Designing a minibinder against a DUF4261 domain-containing protein

The target was a DUF4261 domain-containing protein from Gammaproteobacteria, possibly one domain of it. The site comprised its N-terminal strand and neighbouring helices, strands and loops.

Target sequence: MTMLFYGFDKYEVEGVAGVWMRTYGAQAYGLPDFAALAEGHHEGERYSGVFNNILAYLRQSGAAMAAGHTMQIGETTYMKLREPAENEYYLQGPGTTLVAELIESDQVNH

Starting 94-residue binder: SLFDLDSENGGKKVYVFDLLVIIKNAEKFFKSLFLGEGEFELESEEYEELKEEVKKFPEEERKENYEEGLDAIKLIKSAGRPENIPEYLIIIEN

Here is the predicted structure of the unmutated complex.
């Protein structure tokens, strides 16, 4: 049995529409933390599920995820990763943070 | 592209706790949860479910997770936003 322990937070930033969803503490496992800007509570719950699955997968496999990639993570769902932008100072943390954008298949060419 | 990560839990058991409550009681929480020691109780269906799952595993694995849990709390506290700790603690059974 292997447990993963990480922090999760939801917060609004003045001047930014939506809710930032992000993890903390994945550096304990040599992994990046993840953040995403959600439009509402329902979308935010989806991001938390995706983050749980990604962190568990990376811990088990030893795989790495990198900024700049678009990856298929489900039947119709893709994930695009990037580094935080310069003006996203509120995403800073002690380890690596990657910003995730979930994309449905009809928004990505085959 | 290599895996199906879109499902809510991907077949993993996930437990969510109020981090502030856990931080105030971290030693007791993890001792009760992983080592079966002490008299700490939390009125939480997730806590009781997790305790039952933990009983299925060998003592040495439970002791490892106890120590990792305490270390994780320290890191999560230090990694939060400058004025706040993160709101939730996530525990994933992998």
């Amino acid at each position: 049995m292997t447990m993963l322990f990480y922090g999760f937070d939801k917060y609004e930033v003045e001047g930014v529409a939506g809710v930032w969803m992000r993890t903390y503490g994945a550096q304990a496992y040599g992994l990046p933390d993840f953040a995403a800007l959600a439009e509402g509570h329902h979308e935010g719950e989806r991001y938390s599920g995706v983050f749980n699955n990604i962190l568990a997968y990376l811990r088990q496999s030893g795989a790495a995820m990198a900024a700049g990639h678009t990856m298929q993570i489900g039947e119709t769902t893709y994930m695009k990763l990037r580094e935080p932008a310069e003006n996203e100072y509120y995403l800073q943390g002690p380890g690596t943070t990657l910003v995730a954008e979930l994309i449905e298949s009809d928004q990505v060419n085959h | 592209s290599l895996f199906d990560l879109d499902s809510e839990n991907g077949g993993k058991k996930v437990y969510v706790f109020d981090l502030l409550v856990i931080i105030k009681n971290a030693e007791k929480f993890f001792k009760s949860l992983f080592l079966g020691e002490g008299e700490f109780e939390l009125e939480s269906e997730e806590y009781e479910e997790l305790k039952e799952e933990v009983k299925k595993f060998p003592e040495e694995e439970r002791k490892e997770n106890y120590e990792e849990g305490l270390d994780a709390i320290k890191l999560i506290k230090s990694a939060g936003r400058p004025e706040n700790i993160p709101e939730y603690l996530i525990i994933i059974e992998n």

All structures and outcomes here were computed, not measured. Each candidate was made from the running best, initially the starting design. Substituted positions are the binder's, and their contact partners are the target's.

The first candidate changed G to M at position 69, A to L at 79 and R to Y at 81. G69 had grazed target F5, A79 had rested on Y24 and P94, and R81 had touched Y11 and salt-bridged D9. The complex was predicted to be looser than with the running best. M69 reached F5 and Y29, but L79 left Y24 and Y81 found no steady partner, so the lost charge pair may have outweighed the gains.

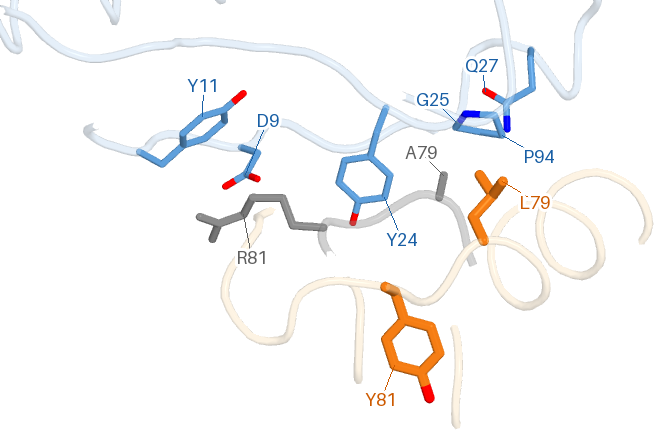
A to L at 79 and R to Y at 81 near target D9, Y11, Y24 and P94, with old side chains gray, new ones orange and target residues blue. The close-ups each come from a single predicted structure, whose polar contacts are dashed; the text counts only contacts that most of the models share.

Next came S to K at position 7, G to S at 80 and N to R at 84. The S7 backbone had hydrogen-bonded to target N53, G80 had skimmed Y24, and N84 had lacked a partner. The variant was predicted to gain affinity and became the running best. R84 salt-bridged D9, bonded to the K10 backbone and lay against Y11. Its long, positive side chain plausibly helped, though it was not tested alone.

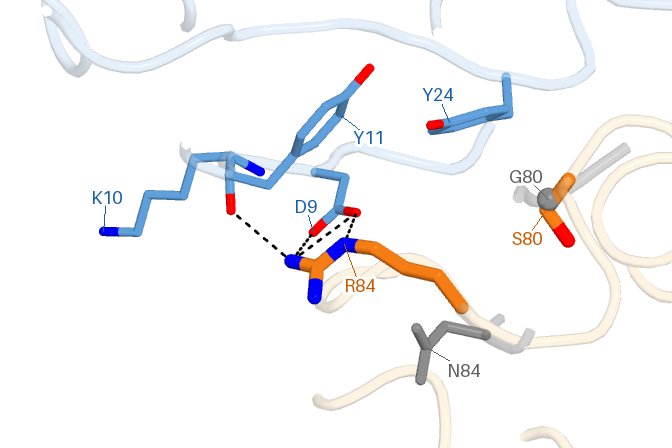
N to R at 84 and G to S at 80, with target D9, K10, Y11 and Y24.

Another candidate changed L to I at position 5, E to D at 61, I to K at 90 and I to F at 92. L5 had touched target V50, N53 and I73, E61 had bonded to M1, and I90 and I92 had paired backbones with Y6 and L4. All told, predicted binding was far weaker. The binder shifted and positions 61, 90 and 92 lost contact, suggesting disrupted strand pairing.

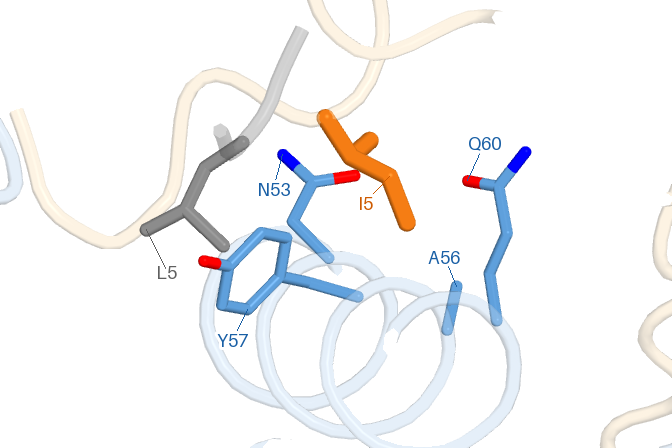
L to I at 5 near target N53 and Y57, with the old binder laid onto the new pose.

S to A at position 1 came with F to L at 30, E to N at 68 and R to M at 84. S1 and E68 had made glancing contacts, F30 had touched target F5, and R84 had held D9, K10 and Y11. The modelled complex was much looser. L30 kept F5 and N68 met Y29, but neutral M84 merely leaned on D9, and its missing polar bonds probably contributed.

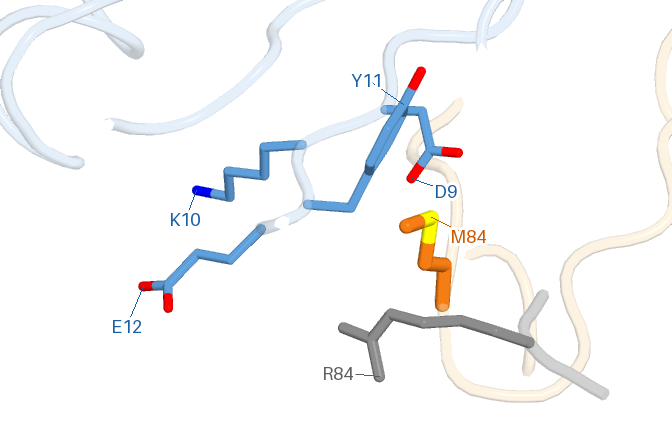
R to M at 84 near target D9 and Y11, with the old binder laid onto the new pose.

The next substitutions were F to V at position 3, N to D at 65, A to S at 79 and E to I at 93. F3 had contacted target I54, Y57, M71 and I73, N65 and E93 had met M3, and A79 had touched Y24 and P94. This variant was expected to gain affinity and was carried forward. S79 added a hydrogen bond to Q27, I93 offered M1 and M3 a nonpolar neighbour, and V3 made only light contact. No single substitution could be credited.

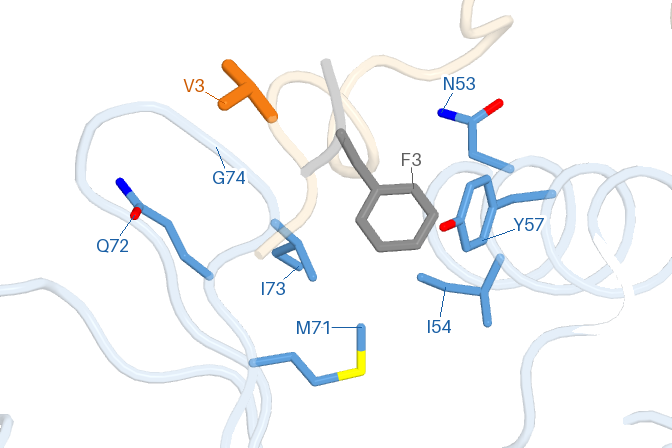
F to V at 3, with target I54, Y57, M71 and I73.

S to H at position 1 was combined with L to N at 2, V to S at 14 and I to D at 92. Only I92 had been well engaged, against target L4, Y6, N52 and A56. Overall, predicted binding was about the same, and the running best stayed. D92 kept the backbone pairing with L4 and hydrogen-bonded to N52, perhaps offsetting its reduced packing.

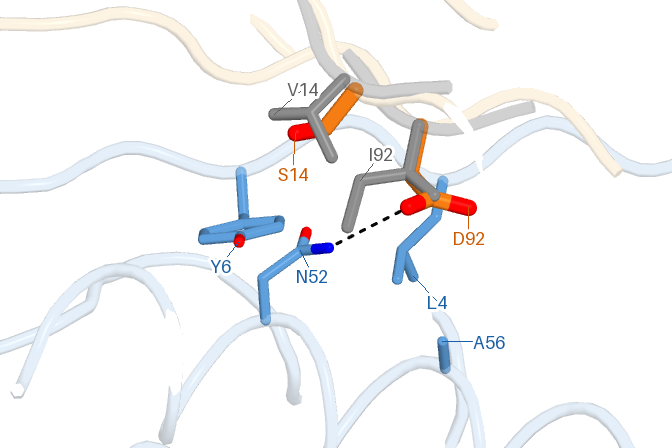
I to D at 92 and V to S at 14, with target L4, Y6, N52 and A56.

Then came L to H at position 5, S to D at 79 and I to D at 91. L5 had touched target N53 and I73, S79 had bonded to Q27, and I91 had covered F5. The complex was predicted to be far looser. In a shifted pose, H5 met S48, D79 paired with R22 but neared negative D33, and D91 moved to L4 and N52. A carboxylate probably suited the F5 ring poorly.

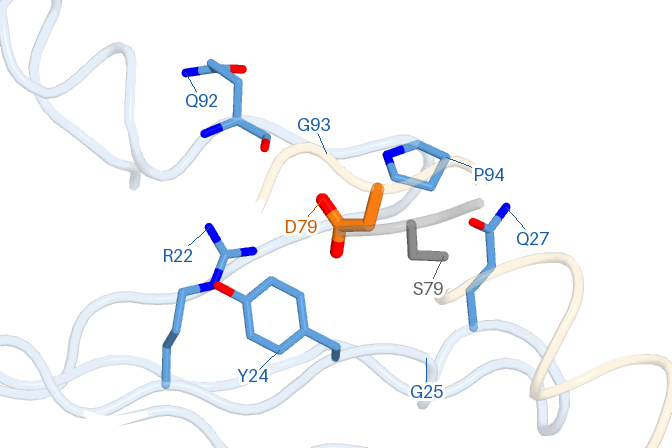
S to D at 79, with target R22, Y24, Q27 and P94.

E to L at position 8 replaced a loop residue that had only brushed target N53. The variant gained predicted affinity and became the running best. L8 settled against Y57, while binder L2 reached T70 and Y78 and binder L5 paired backbones with Q72. Placing leucine on the aromatic ring likely helped seat the binder's N-terminal segment.

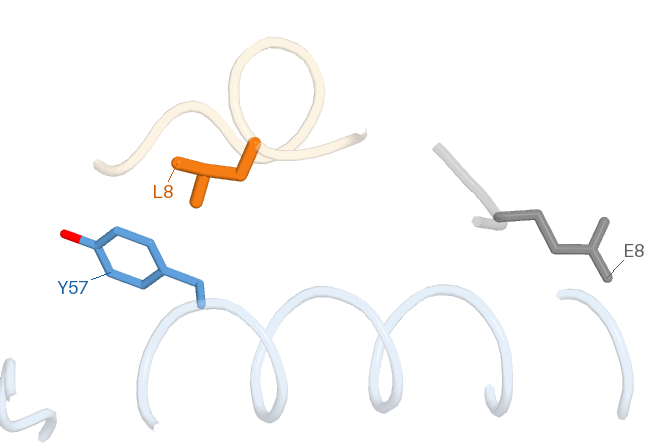
E to L at 8 beside target Y57, with the old binder laid onto the new pose.

The following candidate changed S to D at position 1, F to L at 34, R to K at 81 and E to K at 87. S1 had bonded to target T70, F34 had covered M3 and F5, R81 had touched Y11, and the E87 backbone had bonded to F8 and D9. In sum, computed binding was weaker. D1 and L34 kept their contacts, but both lysines largely disengaged. Lost backbone bonds may have outweighed any relief of repulsion near D9.

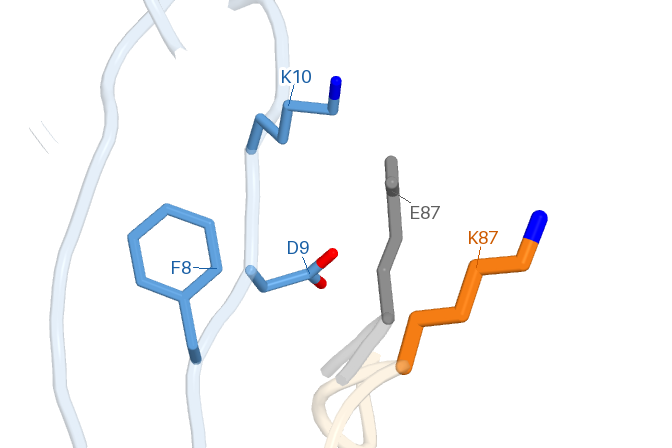
E to K at 87, with target F8, D9 and K10.

V to I at position 14 enlarged a strand residue that had grazed target N52. The modelled complex was looser than with the running best. I14 fitted against N52, but binder L2 lost T70 and binder L5 lost its bond to Q72. The added bulk may have displaced the N-terminal segment.

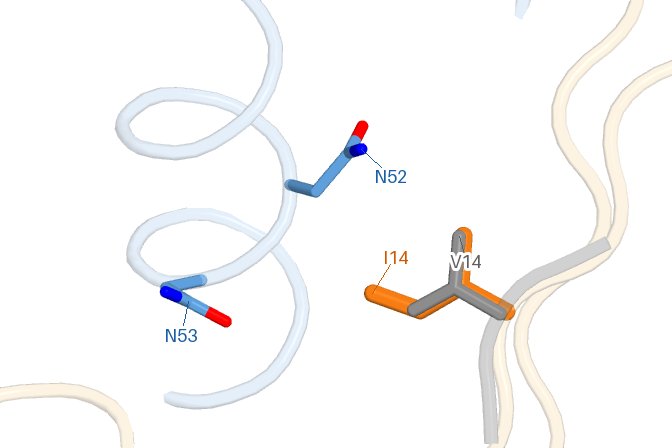
V to I at 14, with target N52 and N53.

A to S at position 72 altered a helix residue that had sat on target F5. The variant was predicted to suffer a large loss of affinity. S72 bonded to the F5 and G25 backbones, while binder E68 lost F5 and Y29 and binder S79 lost its Q27 bond. A hydroxyl in this snug spot apparently cost more than its bonds repaid.

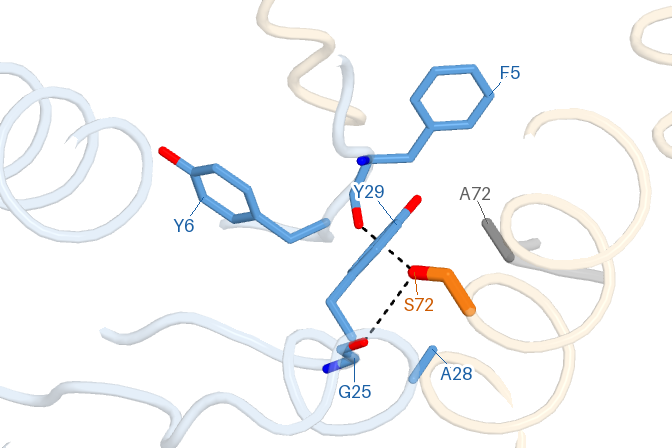
A to S at 72, with target F5, G25 and Y29.

D to Q at position 6 accompanied E to L at 68 and N to D at 94. D6 had skimmed target I73 to E75, E68 had touched F5 and bonded to Y29, and N94 had met T2 and Q60. All told, expected binding was much weaker. Q6 gained loop contacts, but L68 could only rest against Y29 and D94 left Q60. Losing the Y29 bond and some F5 packing possibly contributed.

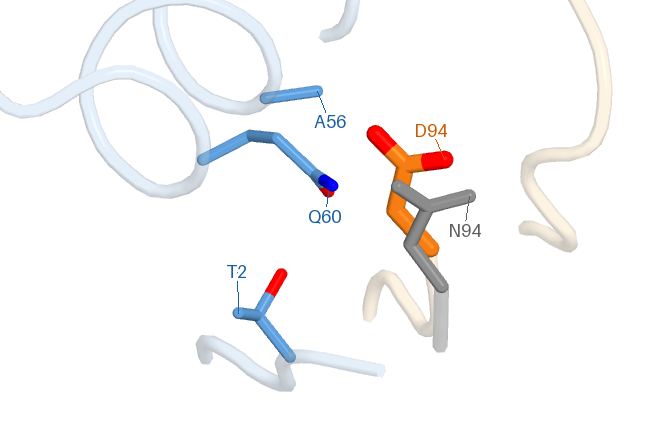
N to D at 94, with target T2, A56 and Q60.

Another candidate changed L to R at position 5, D to R at 6 and R to P at 84. L5 had engaged target N53, I54 and Q72, D6 had been peripheral, and R84 had held D9, K10 and Y11. The complex was computed to be looser. None of the new residues kept steady contact, which suggested that both binder loops had lost their hold.

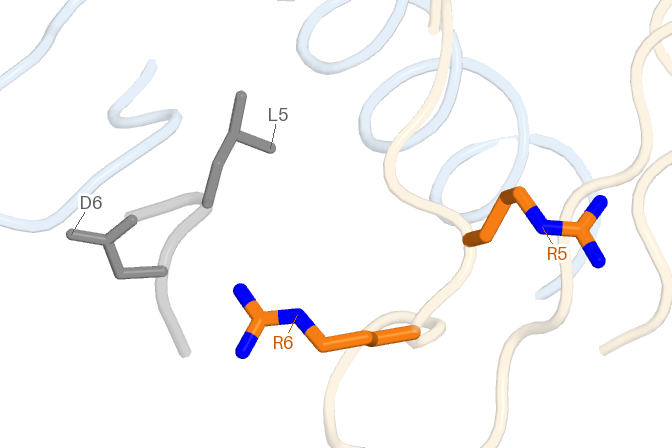
L to R at 5 and D to R at 6, with the old binder laid onto the new pose and no target residue close enough to draw.

S to E at position 80 was joined by R to E at 81 and I to L at 85. S80 had rested on target Y24 and R81 on Y11, while I85 had grazed D9. The variant's predicted affinity fell sharply. L85 stayed marginal, and the glutamates gave up those tyrosine contacts. Extra negative charge was perhaps unwelcome in a loop near D9.

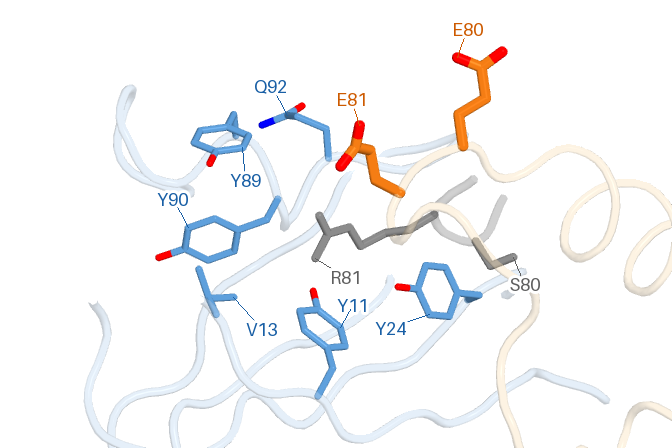
R to E at 81 and S to E at 80, with target Y11, Y24 and Y90.

Next were E to I at position 68, S to D at 80, E to I at 87 and I to A at 91. E68 and I91 had touched target F5, S80 had met Y24, and E87 had paired with F8. Altogether, modelled binding was far weaker. A91 kept F5, but I68 lacked the Y29 hydrogen bond, D80 left Y24 and I87 lost its backbone bonds. These losses probably added up.

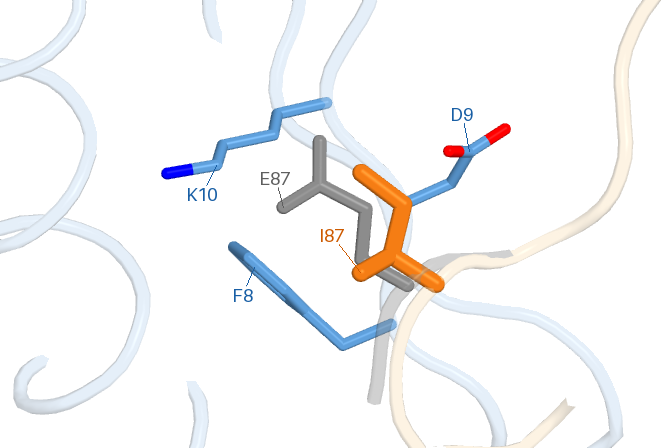
E to I at 87, with target F8, D9 and K10.

L to A at position 8 came with K to G at 12, F to H at 34 and P to K at 86. L8 had touched target Y57, K12 had met N52, N53 and A56, F34 had covered M3 and F5, and P86 had lain against D9 and Y24. The complex was predicted to be far looser. The binder could not be placed reliably, so contacts could not explain the result.

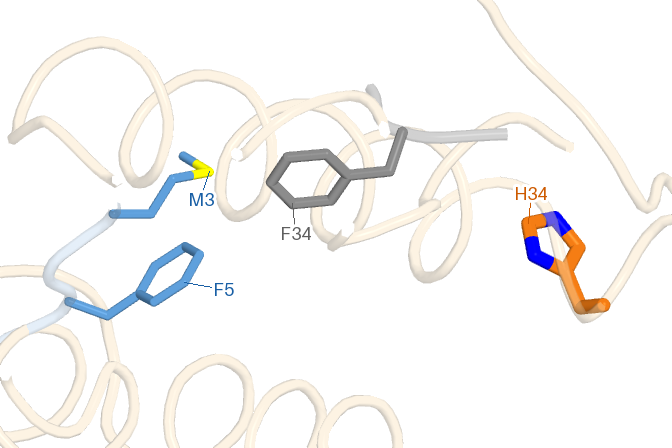
F to H at 34 near target M3 and F5, with the variant laid onto the earlier design's pose.

The best design overall was the one produced by E to L at position 8. It also carried V3, K7, D65, S79, S80, R84 and I93, had a confidently modelled interface, and was predicted to bind far better than the start.

Final sequence: SLVDLDKLNGGKKVYVFDLLVIIKNAEKFFKSLFLGEGEFELESEEYEELKEEVKKFPEEERKEDYEEGLDAIKLIKSSSRPERIPEYLIIIIN

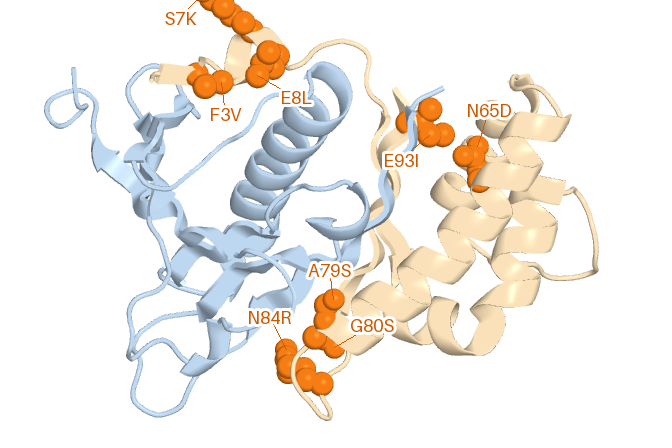
The whole final complex, with the target pale blue, the binder pale orange and side chains that differ from the start as orange spheres.

The predictions favored a binder strand at positions 87 to 94 paired with target T2 to F8, and nonpolar binder residues F30, F34, A72 and I91 around target F5. They favored leucine at 8 against target Y57 and, on evidence from combined substitutions, leucine at 5, arginines at 81 and 84 near target Y11 and D9, and hydrogen bonds from binder E68 and S79 to target Y29 and Q27. Aspartate at 92 appeared tolerable with strand pairing intact. They disfavored serine at 72 and isoleucine at 14, along with combinations that removed binder R84, E68 or E87, made position 80 acidic, or put charge at 90 or 91.